Mutating a minibinder against a SocA-like Panacea domain protein

The target surface this binder covers has a tyrosine and a neighboring arginine in the middle, a partly hydrophobic helix to one side, and acidic side chains and exposed backbone to the other. It belongs to an antitoxin SocA-like Panacea domain-containing protein from unclassified Betaproteobacteria. All structures and outcomes here are computed predictions, plausible but untested by experiment.

Target sequence: MPSHFEFEPEKALAVAAYLADRTGETMYTILKMIYVVDRLHLERYGRPVTGDDFIAMEQGACPSKIYDSMKALRGEHKKNWLPESERFLKVDPETFDVDVFDMPSLDVLSESDIECLDAVISALKRKGRWHIRRLAHDSAWKATDRNKPMDLITIAESLNDGAMVAKHLQERFQ

Starting binder, 79 residues: MKKKRKNRRRIRKLMKKLRKIAKKMLKAGKISKEQKNEIMKEVNKAFKGRGDRAIGKDIEDVFKFQVLKIERKAEKKKK

Here is the predicted structure of the unmutated complex.
Amino acid sequence: MPSHFEFEPEKALAVAAYLADRTGETMYTILKMIYVVDRLHLERYGRPVTGDDFIAMEQGACPSKIYDSMKALRGEHKKNWLPESERFLKVDPETFDVDVFDMPSLDVLSESDIECLDAVISALKRKGRWHIRRLAHDSAWKATDRNKPMDLITIAESLNDGAMVAKHLQERFQ
Amino acid sequence: MKKKRKNRRRIRKLMKKLRKIAKKMLKAGKISKEQKNEIMKEVNKAFKGRGDRAIGKDIEDVFKFQVLKIERKAEKKKK
């Protein structure tokens, strides 16, 4: 039976706060950045940062638990998967800006997590939101029906050295 | 407190075990000294800063992945 990486709620909170603090972006851009971060960490280290599941939404690949959490912070009746996130983050219900008014502990983020976060922040600053959105419309997204879960092995196959990454994941989940 | 210290000790022991494995691979000619150092550097980087939440299985997984990356590079050179 296939297995998945477990969602890491404390990392996901730290990642969302890290990105929001450094970019001032809306929840939608931050969500695409999180997909790109998890994909990059998978490519470089053979595992994700947050461990979220990804849905092939019209606007690109979207981390499902973090999206529900951001909607909850915006005032929607959704499960909030981010531990005590209301103490750190606010999502403006009109603009969707993610405001970080206090930083959670970043101790859960490894050097490799920060490496990937900083790389994606740099890509945003150098190439803009359009580039991030394009990265979130990758071949794994194209291979998935709209609003359906993206398969982790298919995501891995879309990466540099994707066959190697996919083989690694298949062996881990046996 | 006890859980954090016990986990750090467990991780330290695992890191020592992985260094021994990498040393054996070096002696067997499967990797160079530079490759051994890179494997251990990347493994350490993946878990440095995680407080006491690192899981030994995750560390082993990153080690295996770094070994696979070296093997993949060797395969590409044959082309």
């Amino acid at each position: 039976m296939p297995s998945h990486f477990e969602f890491e709620p404390e990392k996901a909170l730290a990642v969302a706060a890290y990105l929001a603090d450094r970019t001032g972006e809306t929840m939608y851009t931050i969500l695409k950045m999180i997909y790109v971060v998890d994909r990059l960490h998978l490519e470089r280290y053979g595992r994700p940062v947050t461990g979220d599941d990804f849905i092939a939404m019209e606007q690109g690949a979207c981390p499902s638990k973090i999206y529900d959490s951001m909607k909850a912070l915006r005032g929607e009746h959704k499960k909030n998967w981010l531990p005590e996130s209301e103490r750190f983050l606010k999502v403006d219900p009109e603009t969707f800006d993610v405001d970080v008014f206090d930083m959670p502990s970043l101790d859960v983020l490894s050097e490799s997590d920060i490496e990937c976060l900083d790389a994606v922040i740099s890509a945003l600053k150098r190439k803009g939101r359009w580039h991030i959105r394009r990265l979130a419309h990758d071949s794994a997204w194209k291979a998935t029906d709209r609003n359906k879960p993206m398969d982790l092995i298919t995501i891995a196959e879309s990466l540099n050295d994707g066959a190697m990454v996919a083989k690694h994941l298949q062996e881990r989940f046996q | 407190m006890k859980k954090k210290r016990k986990n750090r000790r467990r991780i330290r022991k695992l890191m020592k075990k992985l260094r021994k494995i990498a040393k054996k691979m070096l002696k067997a000619g499967k990797i160079s000294k530079e490759q051994k150092n890179e494997i251990m550097k990347e493994v350490n980087k993946a878990f440095k800063g995680r407080g006491d939440r690192a899981i030994g299985k995750d560390i082993e997984d990153v080690f295996k992945f770094q070994v696979l990356k070296i093997e993949r590079k060797a395969e590409k050179k044959k082309k």

The binder's second helix and the following loop run past target Tyr45 and Ser110 to Glu115. Its third helix sets Phe65 among target residues 43 to 46, Met164, Val165 and His168, with salt bridges on either side. Every mutation below is in the binder, and each step starts from the best design so far.

Step 1 is Asp58Ser, and predicted binding is reduced. Asp58, on the third helix, forms salt bridges with target Arg47 and Arg172. Serine still touches Arg47 and hydrogen-bonds to it, but has no charge. Losing both bridges with nothing to compensate probably explains the drop, and the mutation is discarded.

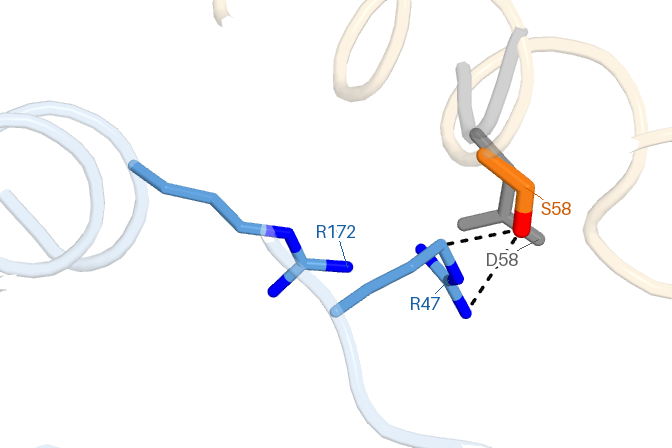
Asp58Ser beside target Arg47 and Arg172, with the old side chain gray, the new one orange and target residues blue. Throughout, dashed lines are the polar contacts of just the one model drawn; the text counts only contacts that most of the models share.

Step 2 is Glu42Asp+Gly49Ile+Lys69Phe, and the modelled complex is far less stable. The shorter Asp42 touches target Tyr45 without glutamate's hydrogen bond. Phe69 lies against target Asp161 and Met164 but cannot make lysine's hydrogen bond to the Arg44 backbone. In the loop, Ile49 rests on target Val108 and Ser110, which glycine only grazes, while binder Arg50 loses its salt bridge to target Glu8. The loop may need glycine's flexibility, though any of the three could be responsible. None is kept.

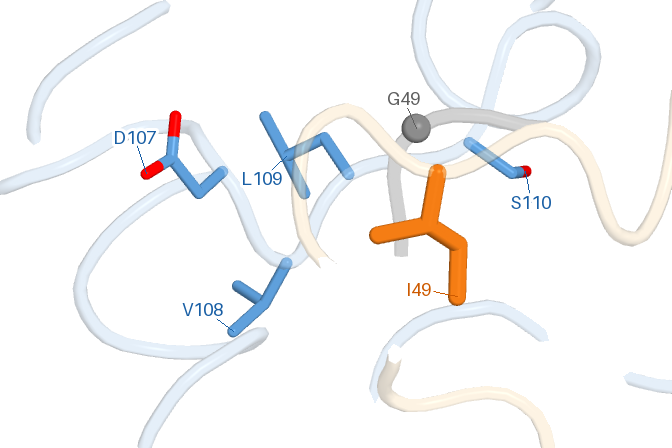
Gly49Ile next to target Asp107, Val108, Leu109 and Ser110.

Step 3, Ala46Asp+Asp61Ser+Phe65Ile+Lys69Phe, gives a weaker predicted hit than the best design so far. Asp46 trades a backbone hydrogen bond to target Ser110 for a salt bridge with Arg47, while Ser61 reduces the bridge with target Arg172 to a hydrogen bond. Ile65 reaches only Tyr45, Val165 and His168 of the target patch that phenylalanine covers, and Phe69 again gives up the bond to target Arg44. The new ion pair apparently cannot pay for these losses, so the set is dropped.

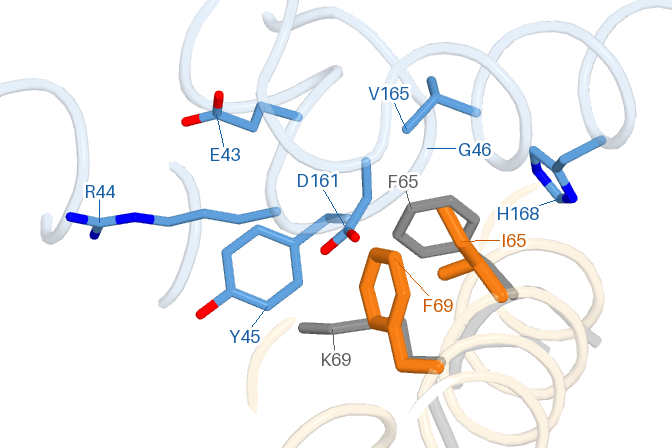
Phe65Ile and Lys69Phe with target Glu43 to Gly46, Asp161, Val165 and His168.

In step 4, the Arg53His+Asp61Asn+Phe65Leu variant is predicted to perform far worse than the best design so far. It cannot be placed reliably on the target, so its contacts are unknown. The original residues supply salt bridges to target Glu10 and Arg172 and the broadly packed aromatic ring. Removing all that at once is plausibly too much, and nothing carries forward.

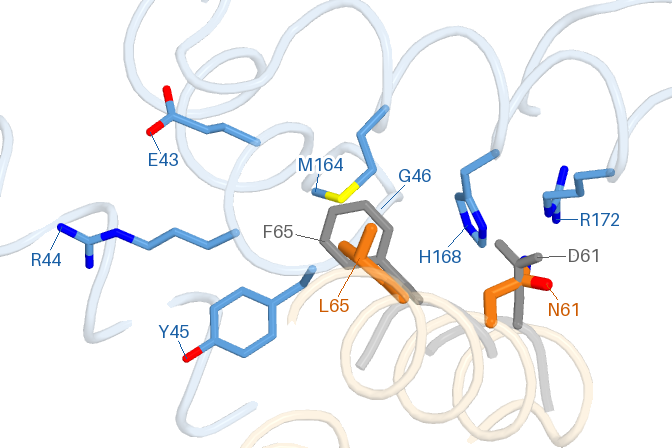
Phe65Leu and Asp61Asn with target Glu43 to Gly46, Met164, His168 and Arg172.

Step 5 is Arg50Gly, and its computed effect on binding is favorable. In the loop, Arg50 pairs with target Glu8 but also sits near the positive Lys11 and Arg47. Glycine gives up that bridge and merely brushes target Asp107 to Ser110, while binder Arg72 gains packing against target Asp161. Relief of charge repulsion is a likely reason, perhaps helped by a freer backbone. Gly50 is kept.

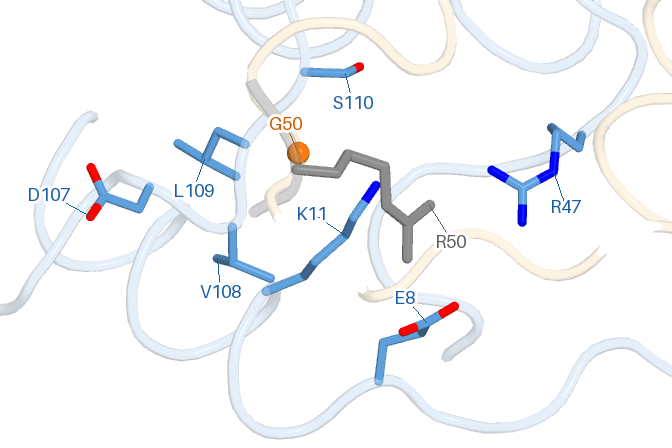
Arg50Gly among target Glu8, Lys11, Arg47 and Asp107 to Ser110.

Step 6, Gly51Thr+Asp58Ala+Gln66Met, boosts predicted affinity. Where Gly51 has almost no contact, Thr51 makes a backbone-to-backbone hydrogen bond with target Val108. Met66 swaps a hydrogen bond to the target Arg44 backbone for packing on Tyr45. Ala58 loses both salt bridges but still touches target Arg47, and binder Asp52 now pairs with target Lys11 and Arg47, although it also nears the negative Glu8. These gains may supply the compensation missing in step 1. All three mutations carry forward.

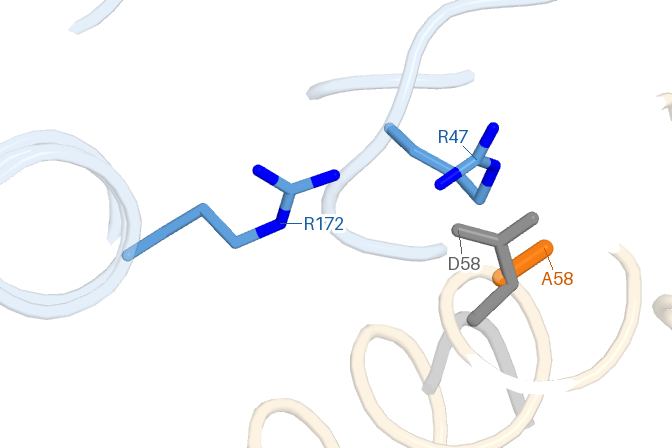
Asp58Ala beside target Arg47 and Arg172.

Following Glu42Tyr+Asp52Tyr+Glu71Leu in step 7, predicted binding is enhanced. Glu42 by now hardly reaches target Tyr45, whereas Tyr42 packs against it. Tyr52 gives up aspartate's salt bridges, escapes the repulsion from target Glu8, lies against Glu8, Lys11 and Arg47, and hydrogen-bonds to the backbone of target Pro48. A neutral ring may suit this patch of mixed charges. Binder position 71 has no lasting contact either way. All three are kept.

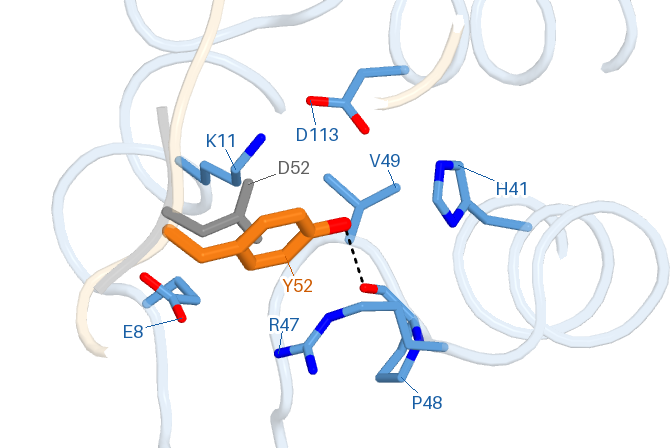
Asp52Tyr with target residues including Glu8, Lys11, Arg47 and Pro48.

Step 8 is Tyr42Ala+Ala54Thr+Lys64Asn, and the modelled complex is less stable. Ala42 still touches target Tyr45, but with a methyl group in place of a ring. Thr54 only grazes target Glu6, as alanine does, and Asn64 just reaches target His168. Binder Lys4 also loses its salt bridge to target Asp107. The missing ring is a reasonable suspect, although this step does not isolate it. The set is dropped.

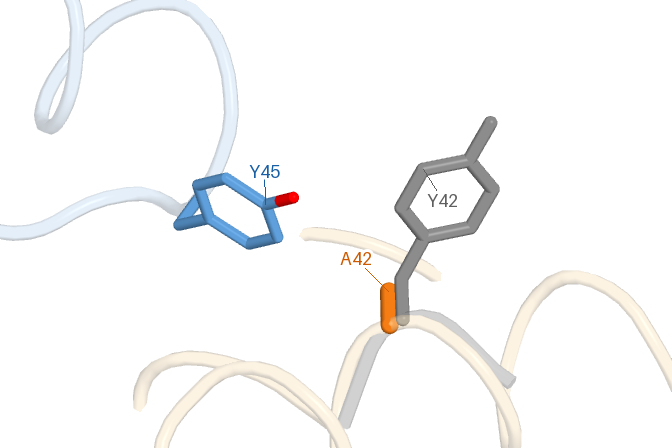
Tyr42Ala against target Tyr45.

Step 9, Gly50Tyr+Arg53Trp+Lys69Trp, gives a far weaker predicted hit than the best design so far. No dependable bound arrangement emerges. Before mutation, Arg53 lies along target Glu6, Glu8 and Pro9 and pairs with Glu10, Lys69 rests on target Met164, and Gly50 skims target Asp107 to Ser110. Three large rings may simply not fit these sites, and none is retained.

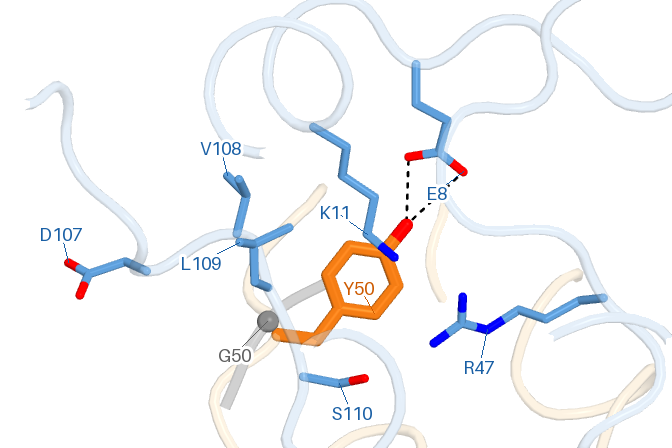
Gly50Tyr among target Glu8, Lys11, Arg47 and Asp107 to Ser110.

In step 10, the Lys45Ser+Gly49Glu+Arg53Leu variant is expected to perform far worse than the best design so far. Its position on the target is too uncertain to read contacts from. The mutations remove the partners of target Glu115 and Glu10 and put an acid near target Asp107, so a poorer charge match is a plausible cause. The variant is set aside.

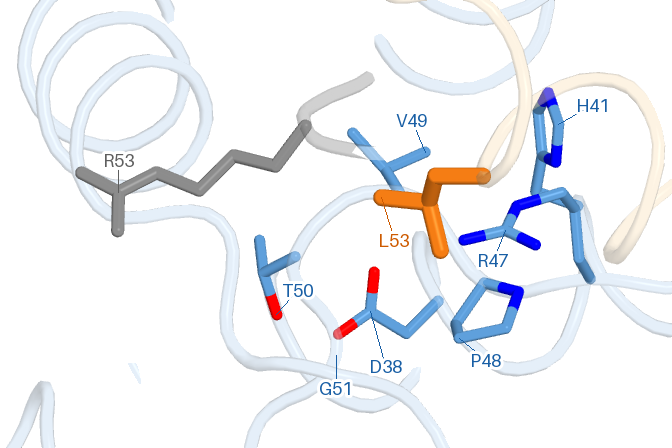
Arg53Leu, with the variant laid onto the earlier design's pose, shown with target Asp38, His41 and Arg47 to Gly51.

Step 11 is Tyr42Ala+Lys48Arg+Tyr52Pro+Phe65Asn, and its computed effect on binding is strongly detrimental. Again there is no trustworthy model of the complex. Arginine preserves the charge facing target Glu111, but the rings covering target Tyr45, Lys11 and the Met164 patch all disappear, and proline restricts the loop. Lost aromatic packing probably contributes. Nothing is kept.

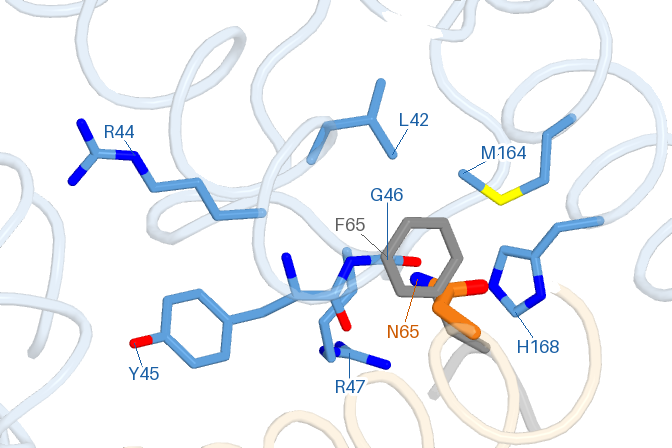
Phe65Asn, with the variant laid onto the earlier design's pose, near target Arg44 to Arg47, Met164 and His168.

Step 12, Lys23Glu+Ala28Lys+Arg53Lys+Ala54Thr, boosts predicted affinity. Lys53 keeps the packing and backbone hydrogen bond with target Glu8 but loses arginine's other contacts, including the Glu10 bridge. Thr54 now hydrogen-bonds to target Glu6, which it does not do in step 8. That bond may help, but the two first-helix mutations make no persistent target contact, and the contacts explain the gain only partly. All four carry forward.

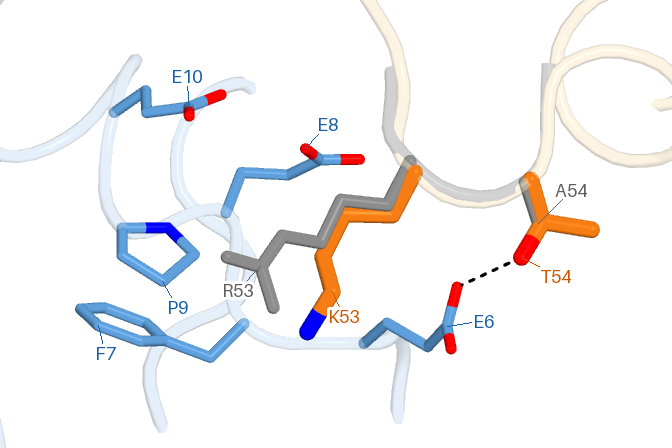
Arg53Lys and Ala54Thr along target Glu6 to Glu10.

Following Lys45Arg+Asp61Glu+Leu68Val in step 13, predicted binding is reduced. Arg45 keeps lysine's contacts and adds a hydrogen bond to target Tyr45 and a salt bridge to Glu111. Glu61 bridges target Arg47 and Arg172 just as Asp61 now does, and Val68 still touches target Met164. The contacts do not explain this loss. The mutations are discarded.

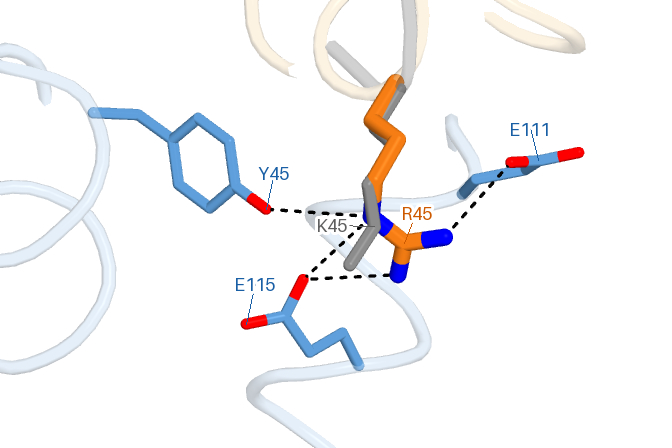
Lys45Arg with target Tyr45, Glu111 and Glu115.

Step 14 is Arg8Lys+Lys17Ala+Lys48Arg, and the modelled complex is about equally stable. Neither first-helix position holds a contact with the target before or after. Arg48 keeps the backbone hydrogen bond and packing with target Glu111 and adds a salt bridge, with no evident net benefit. The best design so far stays unchanged.

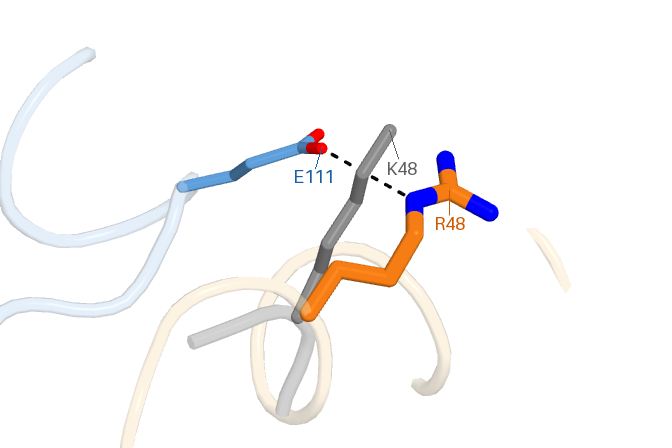
Lys48Arg beside target Glu111.

Step 15, Tyr42Ala alone, gives a far weaker predicted hit than the best design so far. Alanine scarcely reaches target Tyr45. Despite a few new contacts from binder Lys45 and Ala46, the third helix loses some of its hold: Ala58 and Asp61 let go of target Arg47, and Phe65 of target Arg44. This suggests that the ring helps seat the binder beyond its own contact. Tyr42 stays.

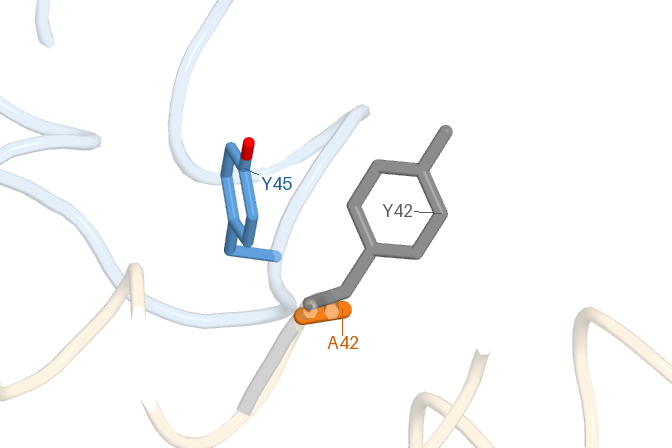
Tyr42Ala beside target Tyr45.

The best design overall comes from step 12 and is predicted to bind far better than the start. It carries Lys23Glu+Ala28Lys+Glu42Tyr+Arg50Gly+Gly51Thr+Asp52Tyr+Arg53Lys+Ala54Thr+Asp58Ala+Gln66Met+Glu71Leu.

Final binder: MKKKRKNRRRIRKLMKKLRKIAEKMLKKGKISKEQKNEIMKYVNKAFKGGTYKTIGKAIEDVFKFMVLKILRKAEKKKK

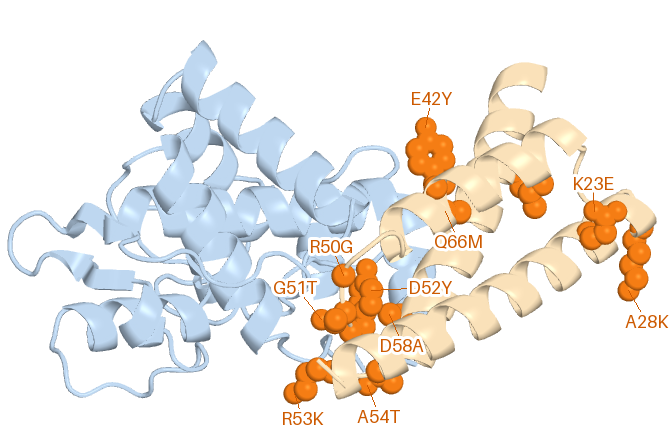
The final complex, with the target pale blue, the binder pale orange and side chains that differ from the start as orange spheres.

For this target, the predictions favor aromatic packing around its Tyr45. Binder Tyr42 has direct support from a single mutation. Phe65 makes the broadest contact, and every variant replacing it fares worse, though always alongside other mutations.

In the binder loop, they favor glycine over arginine at 50, where a positive charge approaches target Lys11 and Arg47. Thr51, Tyr52, Lys53 and Thr54 are favored as parts of combinations. Much of this side is held by hydrogen bonds from the backbone of binder residues 45, 46, 48, 51 and 53, so loop shape probably matters. The favored charges are binder Asp61 facing target Arg47 and Arg172, and binder Lys4, Lys45 and the Arg72 and Lys76 pair facing target Asp107, Glu115 and Asp161 respectively.

The predictions argue against stripping the ring from binder position 42 and, less directly, against smaller residues at 65, bulky ones at 49 or 50, aromatics at 69 and loss of the positive charge at 53. They also give no reason to chase salt bridges for their own sake, since every improvement here gives up at least one.